Engineer: How does a nanobody grip a helical surface where greasy side chains, which favor burial, lie beside charged ones, which need water or a polar partner? The target is a four helix bundle protein from Bdellovibrionales, possibly just one domain of it.

Target sequence: MIEKFDAFVLAKEFYDKSKYLKLPPFLKDQLLRASSSIALNLAEGSGKRTLEDQRRFYSIAFGSLRECQAILMLENINDPNLIKMADRLGAMLFKLSRSKTEKTDRKQ

Starting nanobody: EVQLVESGGGLVQAGGSLRLFCAASGFLLSDYPTAWLRQAPGKRREWVALILVSGTKLYADSVKDRFTISRDNAKNTVSLQMNSLKPEDTAIYFCARLGDYGKFLWGQGTQVTVSS

Predicted complex (target, then binder):
């Protein structure tokens, strides 16, 4: 839950910064759809009851981040803060999309 | 080992067609955006086609309506169908795995030569 919220906040910040990039209109449109998809799929996944359903949406979010990185790379966008945000977001999404079988903890 | 291998290059007459293939090993192409790039003699490497994880396809203006990128997830390959080839399309063509700034993966390239 806390990891999902941290990833959501970072995804929102990444989307907000992406809005100000100078790109050809067709790539800008794709970038904004992909970057908003990260946050939206994190939110959708966090509302699912099963780990399998959660992982499905987190995998979509991770794919959307890779789309964003591809566009930024091909267009030579070298903003160090944006790159760091994408790298950190990627690490979070990789873990969430590939989460291991949830260990059952008995609360005392 | 993580690897991309391009094939299908060769010599073709102007107006002709050619299909390039990119085979991946060690990872699934369906998990990453994949691009075709090309480098003509004395020029910078430029992207020509991109297929996103979603399956969305994007093209540079110079090849739009002539080139088609496709992904075959069962064979773990990406291909580039090139129609109506022009001498200006002469270049080394590279397949690239994208989507991670610190983990670029490139193939060795395949030569395409279009004669007039």
């Amino acid at each position: 839950m806390i990891e999902k919220f941290d990833a959501f906040v970072l995804a929102k910040e990444f989307y907000d910064k992406s809005k100000y990039l100078k790109l050809p209109p067709f790539l800008k449109d794709q970038l904004l759809r992909a970057s908003s998809s990260i946050a939206l799929n994190l939110a959708e996944g966090s509302g699912k009851r099963t780990l399998e359903d959660q992982r499905r949406f987190y995998s979509i979010a991770f794919g959307s981040l890779r789309e964003c990185q591809a566009i930024l790379m091909l267009e030579n966008i070298n903003d160090p803060n944006l790159i760091k945000m994408a790298d950190r977001l990627g690490a979070m999404l990789f873990k969430l999309s590939r989460s291991k079988t949830e260990k059952t903890d008995r609360k005392q | 080992e993580v690897q991309l291998v391009e094939s299908g290059g060769g010599l073709v007459q102007a107006g002709g067609s050619l299909r390039l293939f990119c085979a991946a090993s060690g990872f699934l192409l369906s998990d990453y955006p994949t691009a075709w790039l090309r480098q003509a003699p004395g020029k910078r490497r430029e992207w020509v086609a991109l297929i996103l994880v979603s399956g969305t396809k994007l093209y540079a203006d110079s090849v739009k309506d002539r080139f088609t990128i496709s992904r075959d997830n069962a064979k773990n390959t990406v291909s580039l169908q090139m129609n109506s080839l022009k001498p200006e399309d002469t270049a080394i063509y590279f397949c690239a795995r994208l989507g991670d700034y610190g983990k670029f993966l490139w193939g060795q390239g395949t030569q395409v030569t279009v004669s007039s």

Analyst: It has to cover the nonpolar patches without stranding the charges. Here the target offers Phe26, Leu27, Ala70, Met73 and Leu74 alongside polar Gln30, Arg66 and Glu67. All structures and effects on binding here are computed, not measured. Numbering runs sequentially along each chain, without an antibody scheme. Each round is compared with the reference, the best design so far, beginning with the starting nanobody.

Engineer: What is the verdict on the binder replacement Gly99Glu?

Analyst: Strongly detrimental, by prediction. Gly99 in CDR3 only grazes the target's Arg66, Gln69 and Ala70, and the variant has no reliable pose. Glutamate might seem a partner for Arg66, but the loop may need glycine's small size or backbone freedom.

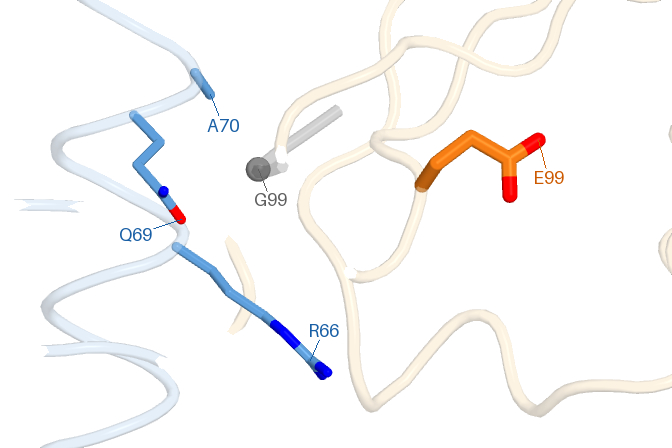
Gly99Glu is laid onto the earlier design's pose near Arg66, Gln69 and Ala70, with the old residue gray, the new one orange and target residues blue. Dashes in these pictures mark polar contacts in a single prediction; the text goes by what most predictions agree on, which may be fewer bonds.

Engineer: How does Asp31Tyr/Tyr32His affect recognition of the target?

Analyst: Predicted recognition suffers badly. Both positions in CDR1 engage the target's Arg66: Asp31 hydrogen bonds through its backbone, while Tyr32 both hydrogen bonds and packs. The variant cannot be placed with confidence. Removing a nearby negative charge and shortening the aromatic side chain could each matter, and this round cannot separate them.

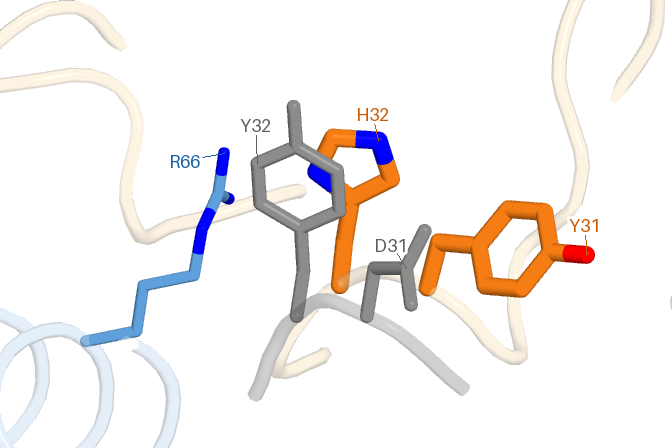
Asp31Tyr/Tyr32His is shown with the target's Arg66.

Engineer: Choose one label for Leu58Tyr/Gly99Gln: beneficial, detrimental or neutral.

Analyst: Detrimental, with a large predicted loss. Leu58 in CDR2 rests against the target's Phe26 and Gln30, and where tyrosine would sit is uncertain. Both variants that give position 99 a side chain fare badly, so losing glycine could account for this without tyrosine being at fault.

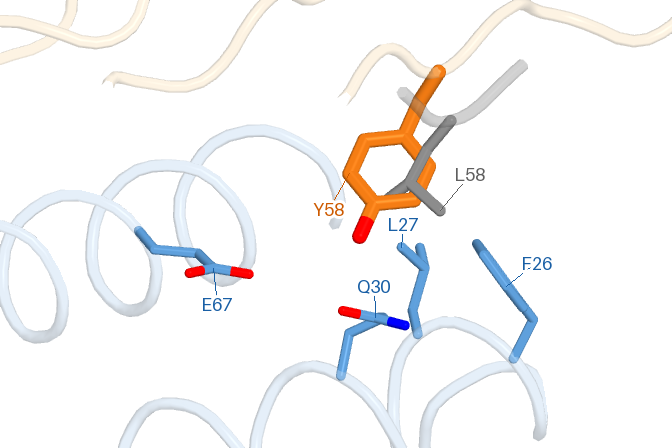
Leu58Tyr is shown with the target's Phe26, Leu27, Gln30 and Glu67.

Engineer: What does Leu52Phe do to affinity?

Analyst: It lowers predicted affinity. Leu52 in CDR2 lies against the target's Gln30 and Glu67, whose side chains have nonpolar stems beneath their polar tips. No dependable arrangement emerges for phenylalanine. A broad, rigid ring may fit between them less easily than leucine.

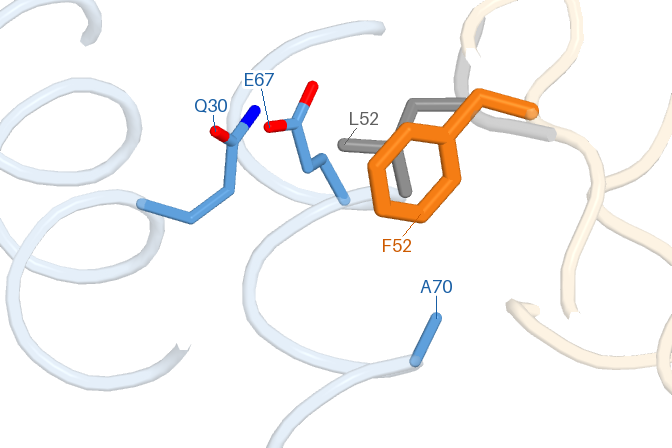
Leu52Phe is shown with the target's Gln30, Glu67 and Ala70.

Engineer: Does the Tyr32Phe/Tyr101Pro variant hold the target more tightly?

Analyst: Seemingly not; its modelled grip loosens, and its position becomes uncertain. Phenylalanine lacks the hydroxyl with which Tyr32 can hydrogen bond to the target's Arg66. In CDR3, proline constrains the backbone and removes a ring that covers the target's Gln69, Leu72, Met73 and Ile83. Either replacement could be responsible.

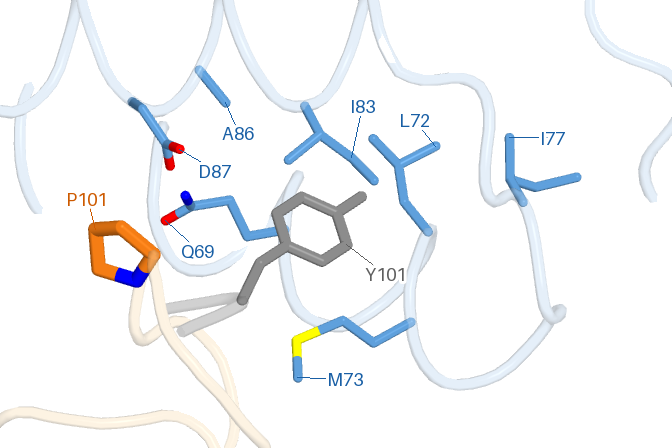
Tyr101Pro is shown with target residues including Gln69, Leu72, Met73 and Ile83.

Engineer: And the verdict on Pro33Tyr/Thr56Glu?

Analyst: Heavily detrimental in the predictions, with no trustworthy complex. Pro33 in CDR1 nestles against the target's Arg66 and Ala70, where a tyrosine might be too large. Thr56 in CDR2 only brushes the target's Gln30. Crowding at position 33 is plausible, but the added charge at 56 is not ruled out.

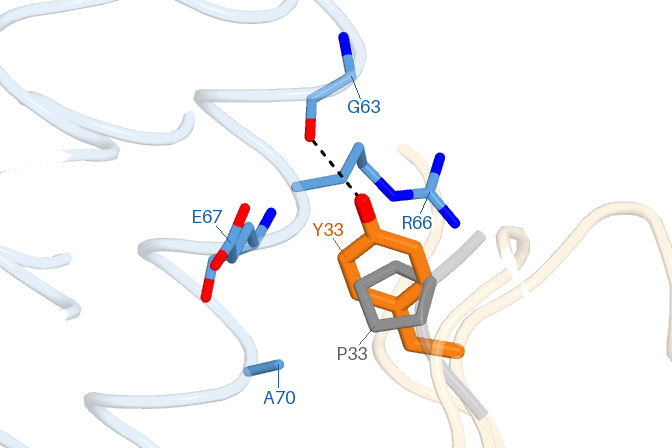
Pro33Tyr is shown with the target's Gly63, Arg66, Glu67 and Ala70.

Engineer: What happens to recognition with Ser54Arg?

Analyst: It is predicted to suffer. Ser54 in CDR2 sits at the fringe of the target's Glu67, so a salt bridge is conceivable, but no credible pose supports one. The contacts don't explain the loss, and a nearby opposite charge is no guarantee of a gain.

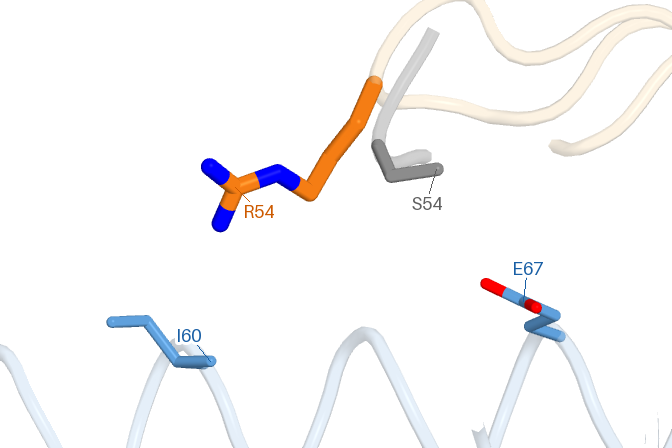
Ser54Arg is shown with the target's Ile60 and Glu67.

Engineer: Which label fits Phe104Leu: beneficial, detrimental or neutral?

Analyst: Detrimental, as computed against this reference. Phe104 in CDR3 leans on the target's Met73, and the leucine variant finds no convincing placement. Aromatic rings pair well with methionine, and with the loop as it stands, a smaller side chain may cover that residue less well.

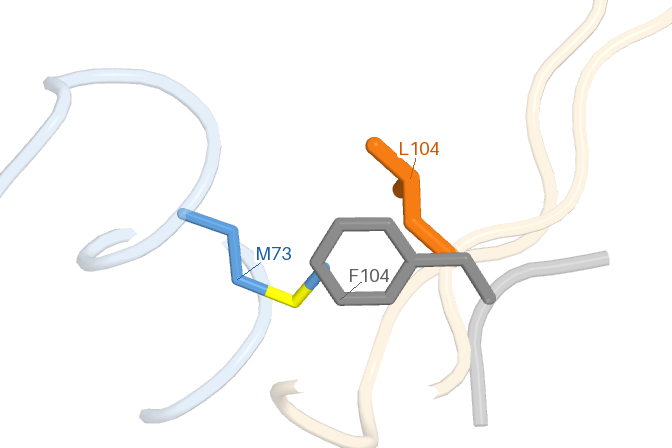
Phe104Leu is shown with the target's Met73.

Engineer: What does Asp31Tyr alone do to affinity?

Analyst: It sharply lowers the expected affinity and leaves the binding geometry unresolved. The earlier pair's loss therefore need not involve histidine. Asp31 bonds to the target's Arg66 through its backbone, which tyrosine also has, so the cause may be added bulk, altered loop shape or lost charge attraction.

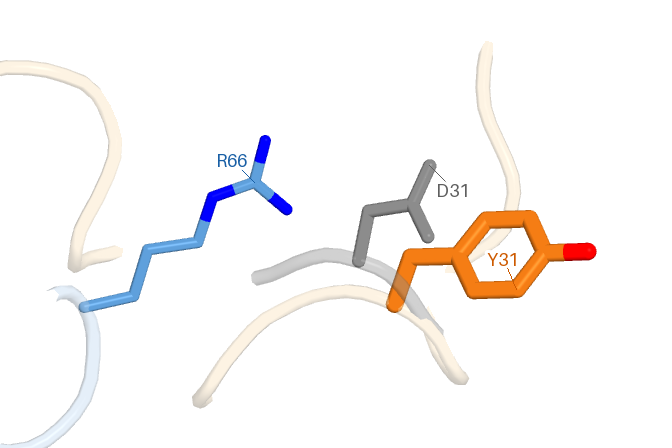
Asp31Tyr is shown with the target's Arg66.

Engineer: Does Ser54Lys/Thr56Leu tighten the hold?

Analyst: Apparently not; the predicted grip is much looser, with no well-defined pose. The original residues make only glancing contact with the target, Ser54 with Glu67 and Thr56 with Gln30. Long, positive side chains at 54 have now appeared in two weaker variants, though leucine may contribute here.

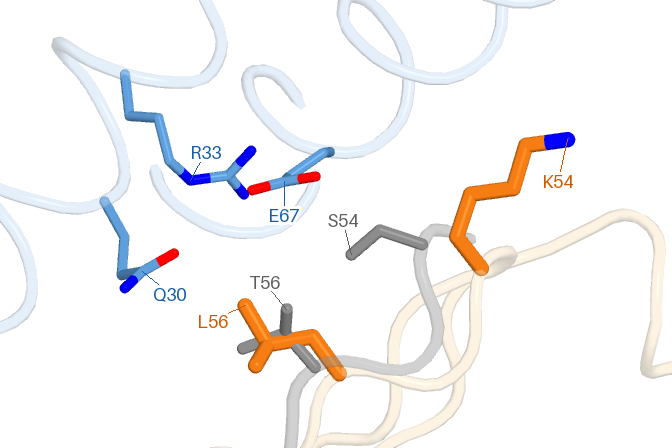
Ser54Lys/Thr56Leu is shown with the target's Gln30, Arg33 and Glu67.

Engineer: Your verdict on Tyr32Asp/Asp100Ser?

Analyst: Severely detrimental, according to the prediction. Aspartate could attract the target's Arg66, but it cannot supply the reach or flat packing surface of Tyr32. Asp100 in CDR3 just skims the target's Gln69. The variant's placement is unreliable, and although every variant lacking Tyr32 loses ground, each carries a second replacement.

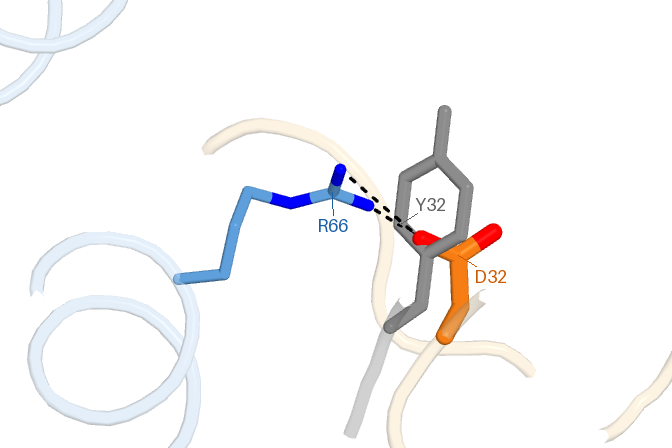
Tyr32Asp is shown with the target's Arg66.

Engineer: How is recognition affected by Leu50Ile?

Analyst: Computed recognition falls steeply. Leu50 in CDR2 meets the target's Leu74, and the isoleucine variant does not settle into a clear complex. The two side chains are isomers, but isoleucine branches closer to the backbone. That suggests shape matters here as well as hydrophobicity.

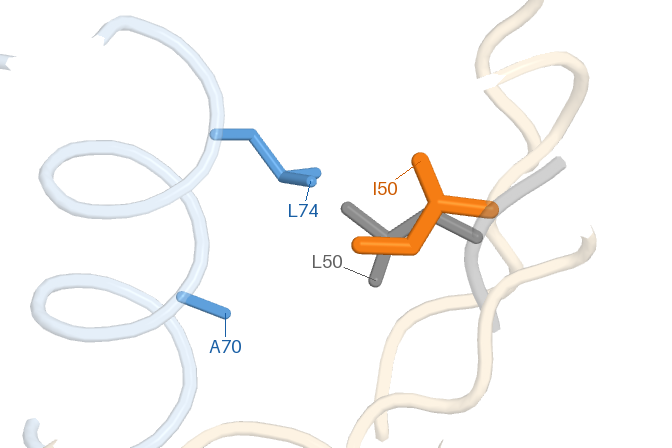
Leu50Ile is shown with the target's Ala70 and Leu74.

Engineer: Is Asp31Ser/Leu52Phe beneficial, detrimental or neutral?

Analyst: Detrimental in the prediction, broadly like Leu52Phe alone. With the pose in doubt, neither the binder's backbone bond to Arg66 nor its packing on Gln30 and Glu67 can be confirmed. Serine does not rescue the phenylalanine variant, but may be less disruptive at 31 than tyrosine.

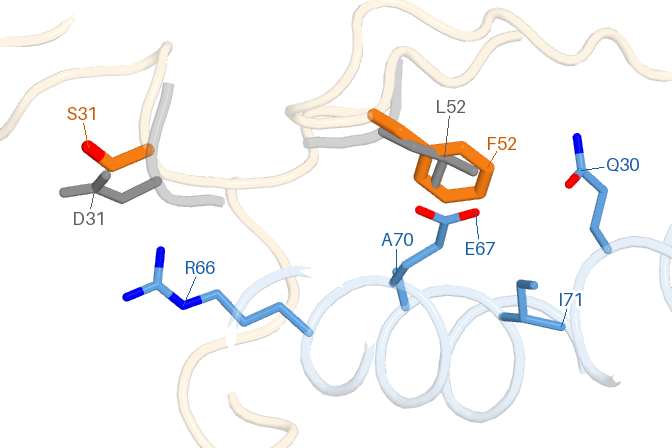
Asp31Ser/Leu52Phe is shown with target residues including Gln30, Arg66 and Glu67.

Engineer: Where does Asp100Met take the affinity?

Analyst: Far down, by prediction, and no firm pose results. Asp100 hardly meets the target's Gln69, so direct contacts don't explain it. The aspartate may help shape CDR3 or simply suit an exposed position. Both variants that remove it fare very poorly.

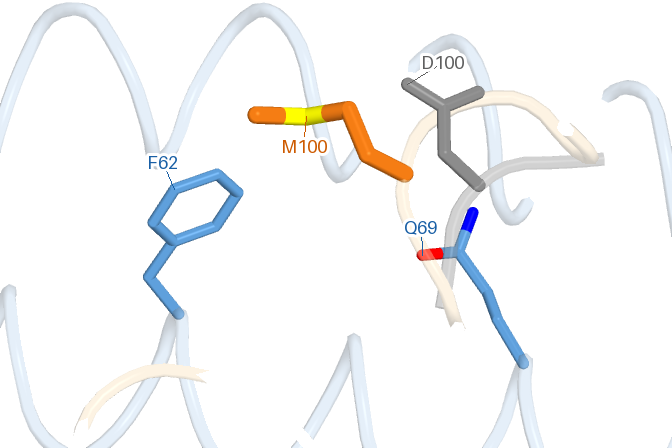
Asp100Met is shown with the target's Phe62 and Gln69.

Engineer: Does the Leu98Ile variant hold on more tightly?

Analyst: Seemingly not; its computed grip weakens greatly. Leu98 in CDR3 sits against the target's Ala70 and Leu74, while isoleucine's contacts cannot be assigned with confidence. Moving the branch next to the backbone may crowd this spot or disturb the loop's path.

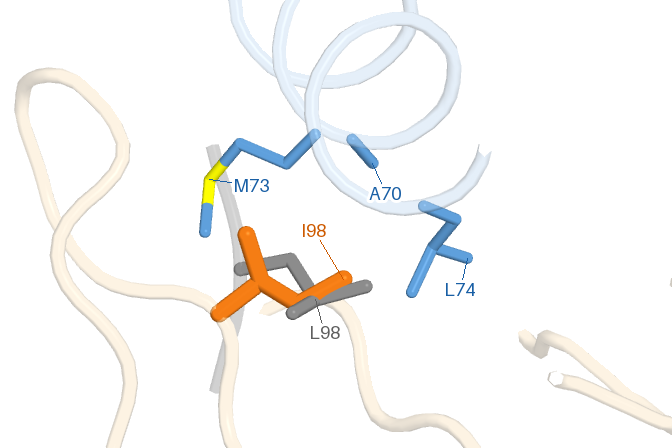
Leu98Ile is shown with the target's Ala70, Met73 and Leu74.

Engineer: What is the verdict on Val53Ile/Leu98Pro?

Analyst: Strongly beneficial by prediction, and this pair becomes the reference. In CDR2, Val53 scarcely reaches the target's Gly63 and Glu67. Ile53 packs against both and makes a backbone hydrogen bond to Glu67. Glycine leaves an opening on a helix surface, which the extra carbon may help fill.

Pro98 keeps contact with the target's Ala70 but gives up Leu74, which the binder's framework Leu37 now touches. Meanwhile, the binder's Tyr101 loses its packing on Gln69, Met73 and Ile83. I infer that the interface resettles, perhaps because proline is compact and constrains the loop in a way isoleucine cannot. Neither replacement appears alone, so the credit is shared.

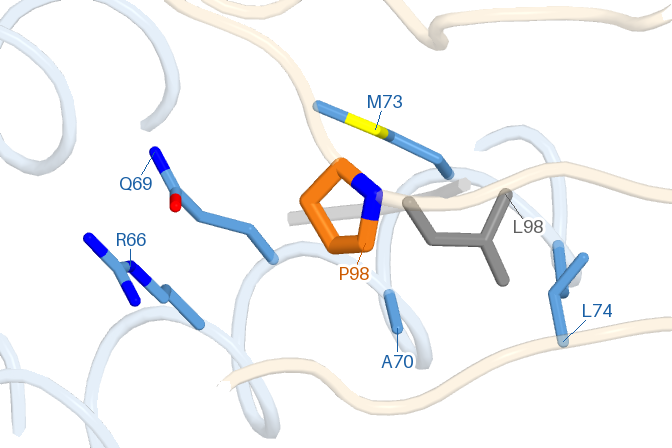
Leu98Pro is shown with the target's Arg66, Gln69, Ala70, Met73 and Leu74.

Engineer: On this reference, how does Phe104Leu affect recognition?

Analyst: Predicted recognition improves, and the replacement is carried forward. Here Phe104 contacts the target's Ala70, Met73 and Leu74, while Leu104 keeps only the latter two. A shorter contact list does not itself explain a gain, but leucine may fit the resettled interface more comfortably. The same replacement is detrimental in the starting design, so its value depends on the residues around it.

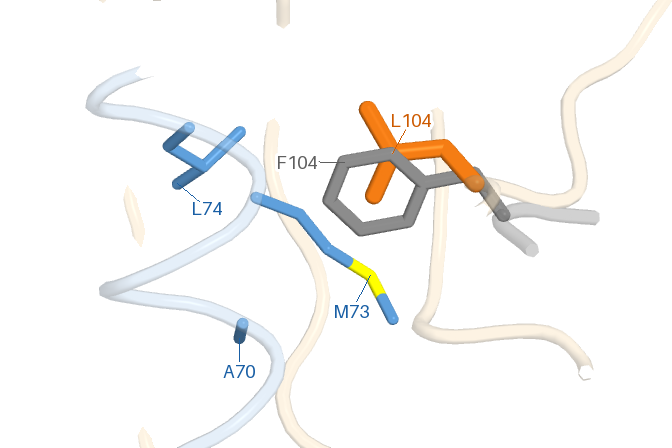
Phe104Leu is shown with the target's Ala70, Met73 and Leu74.

Engineer: Which design comes out best overall?

Analyst: The one carrying Val53Ile/Leu98Pro/Phe104Leu. It is predicted to bind far better than the starting nanobody, and its interface is modelled with confidence.

Final sequence: EVQLVESGGGLVQAGGSLRLFCAASGFLLSDYPTAWLRQAPGKRREWVALILISGTKLYADSVKDRFTISRDNAKNTVSLQMNSLKPEDTAIYFCARPGDYGKLLWGQGTQVTVSS

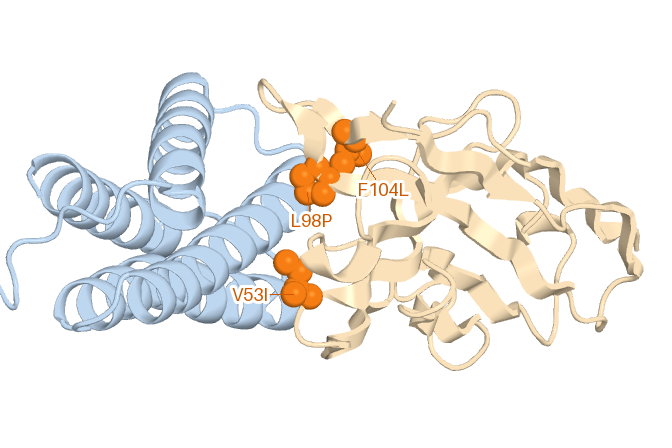
The whole final complex is shown with the target pale blue, the binder pale orange and the side chains that differ from the start as orange spheres.

Engineer: What does this target want from a binder?

Analyst: The predictions favor close-fitting nonpolar cover for the target's Leu74, supplied by the binder's Ala35, Leu37, Trp47, Leu50 and Leu104. Trp47 also packs on Phe26 and Leu27 and hydrogen bonds to Glu75, while Leu58 covers Phe26 and Gln30. Compact Pro98 meets Ala70 and shares Met73 with Leu104, a leucine favored only once Ile53 and Pro98 are present.

At the target's charged residues, they favor packing combined with hydrogen bonds. Arg66 receives the binder's Asp31 backbone, Tyr32 and Pro33. Glu67 is packed by Pro33, Leu52 and Ile53, and hydrogen bonds to the backbone at 53 and 54.

Judged on the starting design, the things to avoid are large rings at binder positions 31 and 52, isoleucine at 50 or 98, long positive side chains at 54, and replacing Gly99 or Asp100. Keeping Tyr32 and Pro33 looks prudent, though that evidence comes from paired replacements. Overall, the predictions favor side chains shaped to fit these helices over added bulk or charge.